# Mutating a nanobody against a SnoaL-like domain-containing protein

Target, a SnoaL-like domain-containing protein: MSNNLDIIRSLYKAFAIGDIPAVLAVFSPDMHWTEAEGGPYGGVFIGPDAVLENVFMKLCGEWNGFAAVPREFVADGSTVVALGEYSGSYKATGKSFKAPFAHVWKFEDGKVVSFHQYTDTVVHQRPLQA

Starting nanobody, numbered sequentially along the chain: QVQLQESGGGLVQPGGSLRLSCAASGSIASFFVVGWYRQAPGKQRELVAAIIGDDSTRYADSVKGRFTISRDNAKNTVYLQMNSLKPEDTAVYYCTAVDFRYMVQYWGQGTQVTVSS

In silico complex, binder last:
Amino acid sequence: MSNNLDIIRSLYKAFAIGDIPAVLAVFSPDMHWTEAEGGPYGGVFIGPDAVLENVFMKLCGEWNGFAAVPREFVADGSTVVALGEYSGSYKATGKSFKAPFAHVWKFEDGKVVSFHQYTDTVVHQRPLQA
Amino acid sequence: QVQLQESGGGLVQPGGSLRLSCAASGSIASFFVVGWYRQAPGKQRELVAAIIGDDSTRYADSVKGRFTISRDNAKNTVYLQMNSLKPEDTAVYYCTAVDFRYMVQYWGQGTQVTVSS
Repeated sequence: MSNNLDIIRSLYKAFAIGDIPAVLAVFSPDMHWTEAEGGPYGGVFIGPDAVLENVFMKLCGEWNGFAAVPREFVADGSTVVALGEYSGSYKATGKSFKAPFAHVWKFEDGKVVSFHQYTDTVVHQRPLQA
Repeated sequence: QVQLQESGGGLVQPGGSLRLSCAASGSIASFFVVGWYRQAPGKQRELVAAIIGDDSTRYADSVKGRFTISRDNAKNTVYLQMNSLKPEDTAVYYCTAVDFRYMVQYWGQGTQVTVSS
């Protein structure tokens, strides 16, 4: 329980410095990653390779300065919720955004088995429009 | 601020081979993803091959068994060996590198590969 919270805190630190191997290493091979349906990358992606391809690489390729910065954590049992703020600018339009997020992480045996993004999808989508 | 420069494209007959090179102006050892995309006229840019992390490779289904990606970190160069070339492989081939430390993806200017008799 406190171990799961420590894992998630370390995951966000790794993401902030681009240590993607460290981020992916905590994922179960068949974990379910859900991007909010109305957002730019809405869908469910299964496993670390799908998350890398459909989420992390797209964030890196399409956004300047994309950041997901947690401010508060709530942990209970096998669930950790991170509350924070996204920021970045969309490369194609140069338009910026900031949106609040809640990330729900679920664990089994010290590995992430699911992730679910909750965010303001209208605000996240807005920079994509020319 | 890495610049990528492709070379090795050209005209080749069906069944032939080409080796593409991508020279980086800086170290590529720290890039989590290096790879090749291609874009044929009227089509969207598509993945051809990538090296992910240290040794993991990924290929488009249409090129598996024919193309091989490799890299030489000492020379800061990524290679794409293309064998058994088909007319459908005709495209501009782009080198790319992804640096998650700065959330940046670099692209080369592209090299034309034309497979035609």

All structures and binding outcomes here are computed predictions, not measurements.

## 1. R101H

For this binder, R101H is predicted to be binding-neutral. R101, in CDR3, only grazes target I17 and G18, so it may have little to lose. The histidine mutant has no reliable pose to confirm this, and the starting design remains the parent.

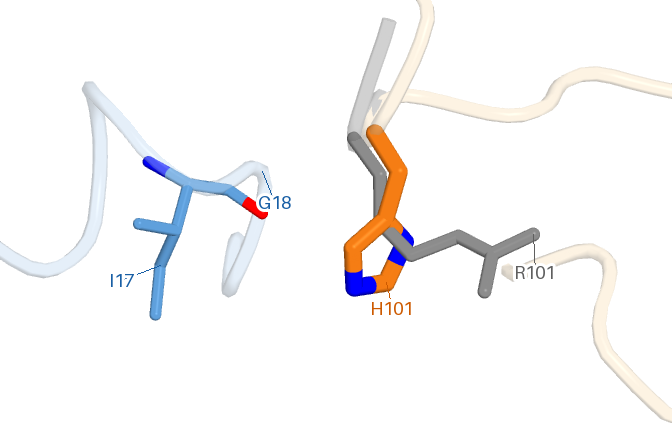
R101H beside target I17 and G18, with the old side chain gray, the new one orange and target residues blue. Throughout, dashed lines are the polar contacts of just the one model drawn; some don't hold up in repeat predictions, and the text doesn't count them.

## 2. Q105M

With Q105M, the binder's predicted hold tightens greatly. Both side chains at this CDR3 position rest against target G61. Glycine leaves its backbone exposed, and flexible, nonpolar methionine may cover it better than a polar amide does. Elsewhere, binder L47 gains packing on target E53, and binder R58 on target D49. This mutant becomes the parent.

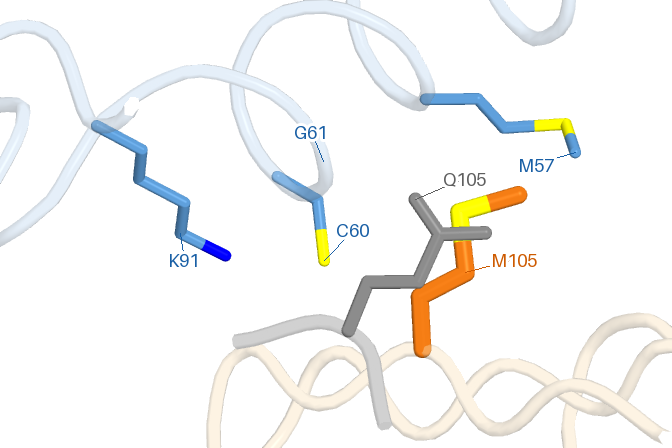
Q105M with target M57, C60, G61 and K91.

## 3. M105N

The M105N mutant falls far short of the parent in predicted binding. Methionine lies against target G61, whereas the asparagine mutant cannot be placed with confidence. Shorter and polar, asparagine supports the idea that this spot prefers a long, nonpolar side chain. M105 stays.

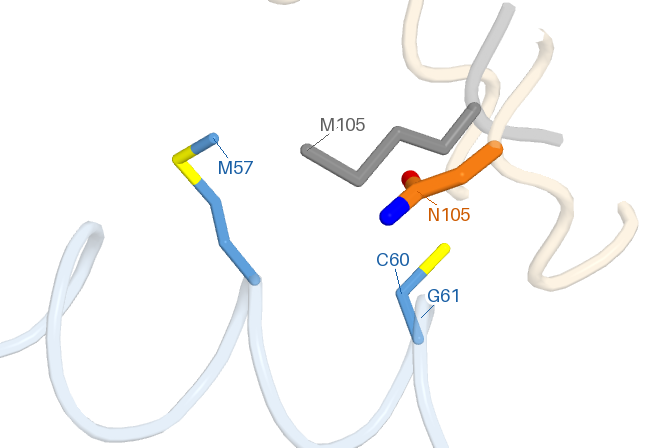
M105N with target M57, C60 and G61.

## 4. S56D+F100L

Predicted binding with S56D+F100L worsens sharply, and no dependable pose emerges. In the parent, CDR3's F100 nestles among target G18, I20, L52, F56, M57 and C60, a largely hydrophobic patch that leucine may fill less well. CDR2's S56 brushes target D49, so aspartate could bring like charges together. Either mutation could be responsible, and neither is kept.

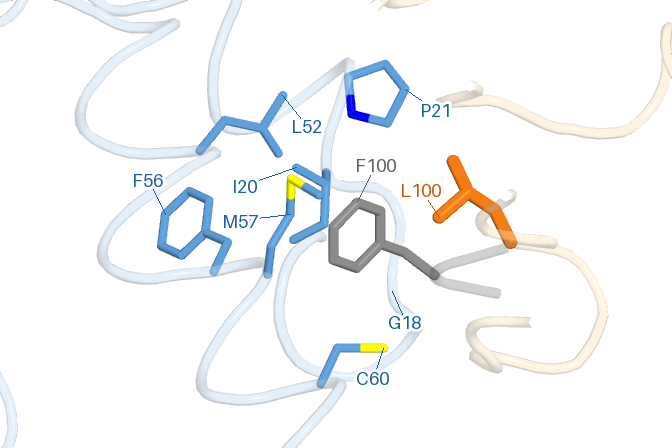
F100L, laid onto the parent's pose, with target G18, I20, L52, F56, M57 and C60.

## 5. V33T+R58K+F100Y

Swap in V33T+R58K+F100Y and the nanobody ends up a much weaker predicted binder, with no trustworthy pose. In the parent, CDR1's V33 packs against target M57, and CDR2's R58 forms a salt bridge with target E53. Threonine and tyrosine each bring a hydroxyl to a greasy contact, which may be costly, while lysine keeps the charge but changes its reach. The effects cannot be separated, and the parent stands.

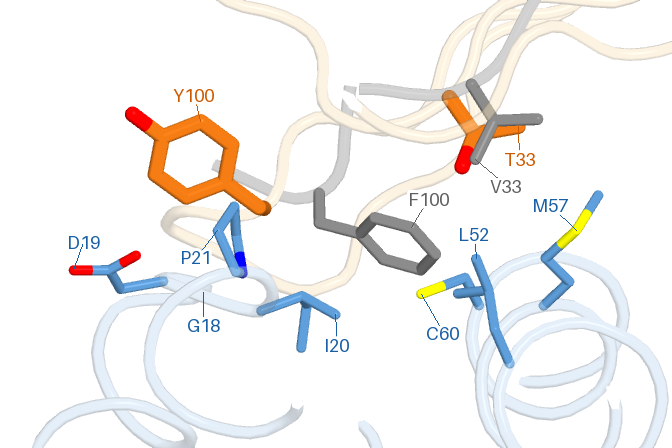
F100Y and V33T with target I20, P21, L52, M57 and C60.

## 6. S56H

S56H helps predicted binding. Where serine hardly reaches target D49, histidine lies against it and forms a hydrogen bond. The imidazole ring seems to supply both the length and the donor that this carboxylate needs. H56 is carried forward.

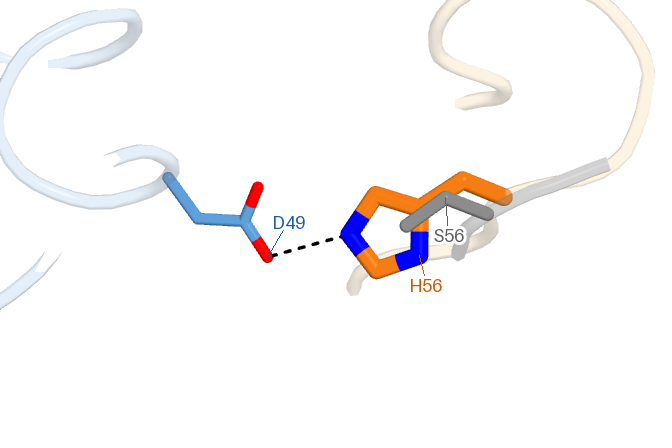
S56H with target D49.

## 7. H56Y+F100L

With H56Y+F100L, the modelled grip loosens greatly, and the pose becomes uncertain. The pair disturbs two contacts at once: histidine's hydrogen bond to target D49, and phenylalanine's fit in the hydrophobic patch. F100L has now appeared in two much weaker predictions, but never alone. The parent is retained.

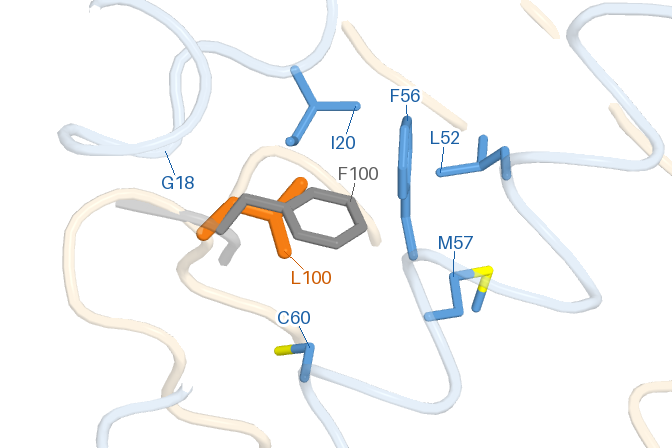
F100L with target G18, I20, L52, F56, M57 and C60.

## 8. H56Y

H56Y alone leaves the binder far behind the parent in predicted binding. Tyrosine still hydrogen-bonds to target D49, but packs against target L24 instead, and the pose shifts. Binder I52 gains target P21, and binder V98 gains target M57 and C60, while CDR1's F32 loses target P21, L24 and L52.

The larger ring appears to keep its hydrogen bond at the expense of F32's packing. This mutation could also account for the previous result without any help from F100L. H56 stays.

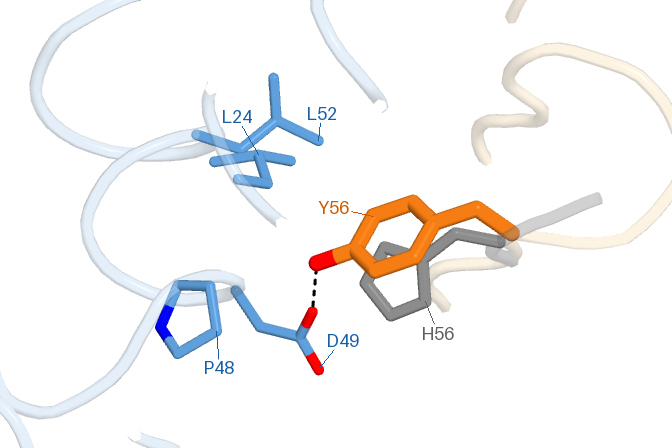
H56Y, with the parent laid onto the new pose, beside target L24, P48, D49 and L52.

## 9. M103F+V104E

Predicted binding with M103F+V104E improves. In this parent, CDR3's M103 packs only against target C60, whereas phenylalanine reaches target L59, C60 and F66. Binder position 104 just skims C60 as either valine or glutamate. An aromatic ring covering more hydrophobic surface is the likelier explanation, though it is not tested alone. Both mutations enter the parent.

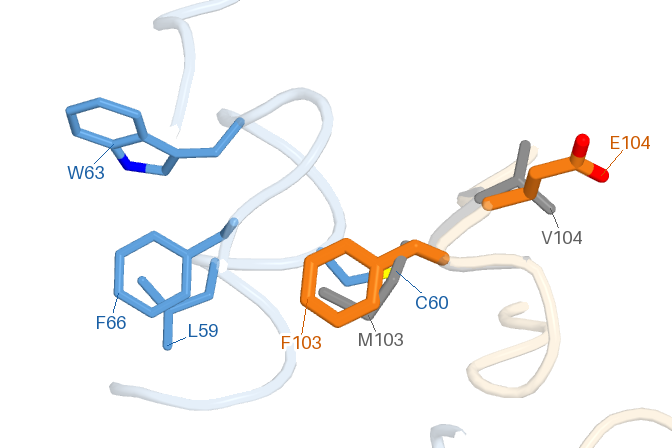
M103F and V104E with target L59, C60, W63 and F66.

## 10. H56S+R58K+E104Q

Introduce H56S+R58K+E104Q and the expected result is a far weaker binder. Serine gives up the hydrogen bond and packing with target D49. Lysine retains the salt bridge to target E53 but also loses packing on D49. Binder position 104 stays marginal, and binder M105 picks up target C60. Losing hold of D49 is a plausible cause, consistent with the earlier gain from S56H. None of these mutations is kept.

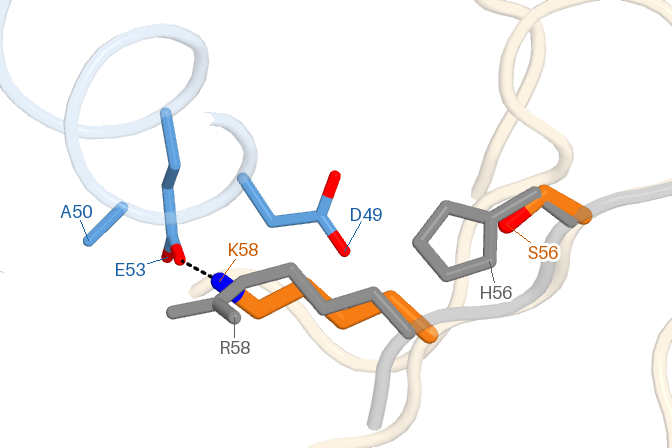
R58K and H56S with target D49, A50 and E53.

## 11. I28L+S30R+Y102L

According to the model, I28L+S30R+Y102L helps binding. Positions 28 and 30 lie in CDR1 and 102 in CDR3, and none touches the target consistently before or after. Direct contacts therefore do not explain the gain, although an effect on loop shape is conceivable. All three are carried forward.

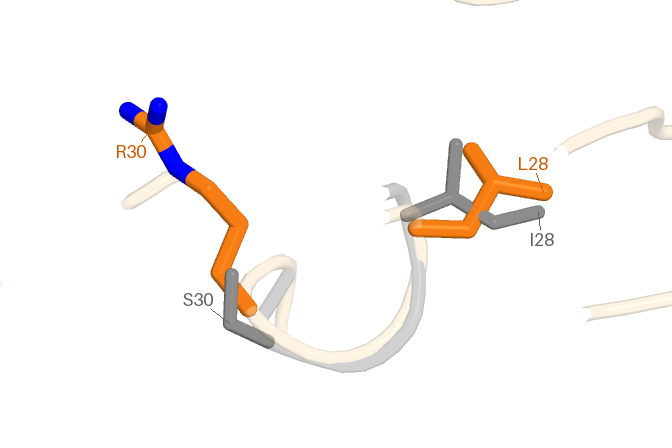
I28L and S30R, with no target residue close enough to be drawn.

## 12. R58H

With R58H, the predicted hold is essentially unchanged. In this parent, arginine forms salt bridges with both target D49 and E53. Histidine keeps the packing on D49 and hydrogen-bonds to E53, while binder V98 gains target C60. A hydrogen-bonding partner thus seems sufficient here, even without a full positive charge. R58 remains.

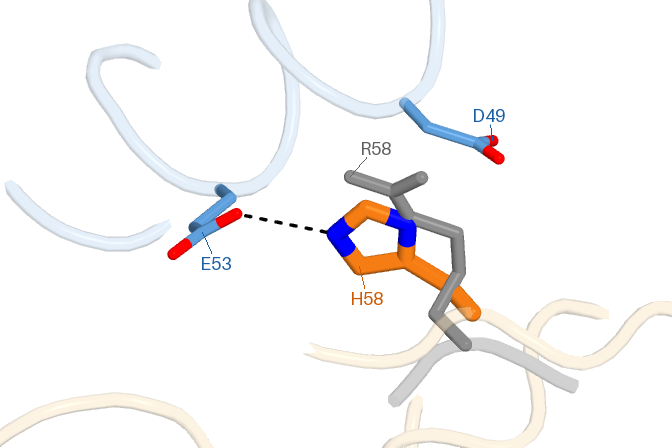
R58H with target D49 and E53.

## 13. I52N+H56V+F100Y

The I52N+H56V+F100Y mutant is predicted to underperform the parent badly, and it has no convincing pose. CDR2's I52 normally packs against target L52, a poor partner for polar asparagine. Valine cannot replace histidine's hydrogen bond to target D49, and tyrosine brings a hydroxyl to the hydrophobic patch. Any of these could contribute, and the parent is kept.

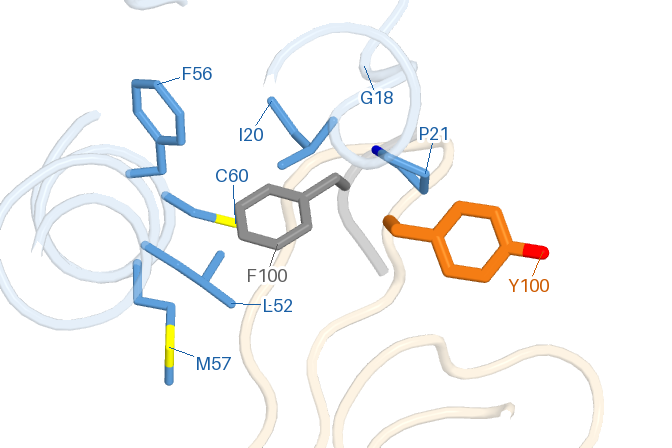
F100Y, laid onto the parent's pose, with target G18, I20, L52, F56, M57 and C60.

## 14. R58K

Predicted binding with R58K holds about level. Lysine preserves the salt bridge to target E53 and the packing on target D49, trading the second salt bridge for a hydrogen bond to D49's backbone. This suggests that the other mutations drove the losses in mutants 5 and 10, although those have different parents. R58 is retained.

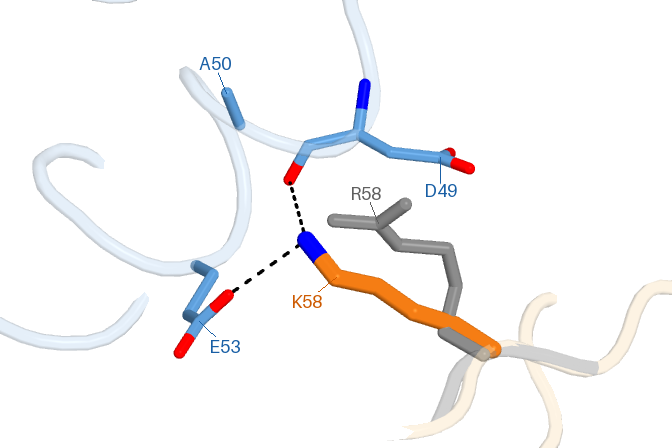
R58K with target D49, A50 and E53.

## 15. F32Y

Swap in F32Y and the nanobody is expected to bind much like the parent. Tyrosine keeps the packing on target P21, L24 and L52 but loses target I20. The shared aromatic ring probably does most of the work. F32 stays.

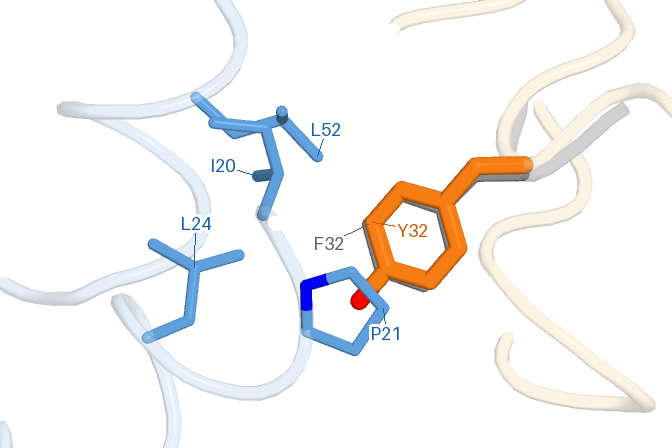
F32Y with target I20, P21, L24 and L52.

## What the predictions favor

The best design is mutant 11, which carries I28L+S30R+S56H+Y102L+M103F+V104E+Q105M. It is predicted to bind far better than the starting nanobody, with a confidently modelled interface.

Final sequence: QVQLQESGGGLVQPGGSLRLSCAASGSLARFFVVGWYRQAPGKQRELVAAIIGDDHTRYADSVKGRFTISRDNAKNTVYLQMNSLKPEDTAVYYCTAVDFRLFEMYWGQGTQVTVSS

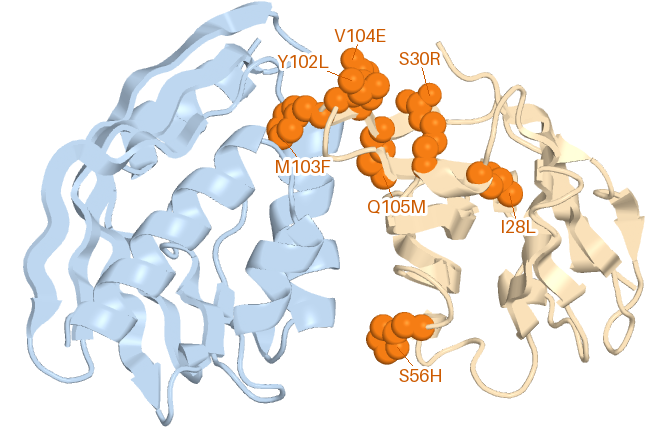
The final complex, with the target pale blue, the binder pale orange and the side chains that differ from the start as orange spheres.

The predictions favor aromatic and other nonpolar side chains over the target's hydrophobic helical surface. Binder F100 fills the patch around target I20, L52, F56, M57 and C60, flanked by binder V33, Y37 and I52. Phenylalanine or tyrosine at binder position 32 covers target P21, L24 and L52. Binder F103 extends the coverage to target L59 and F66, and methionine is the best residue tried at 105, against target G61.

The target's acidic residues favor hydrogen-bond donors that fit. Histidine is preferred at binder position 56, facing target D49, while arginine, lysine and histidine all serve at 58, facing target E53. Binder R101 ends up in a salt bridge with target D19, though its importance in the final design is untested.

The predictions argue against polar amides at binder position 105, and against both the short serine and the bulky tyrosine at 56. Replacing F100 also looks risky: every mutant that does so is predicted to bind far worse, although each carries other mutations too.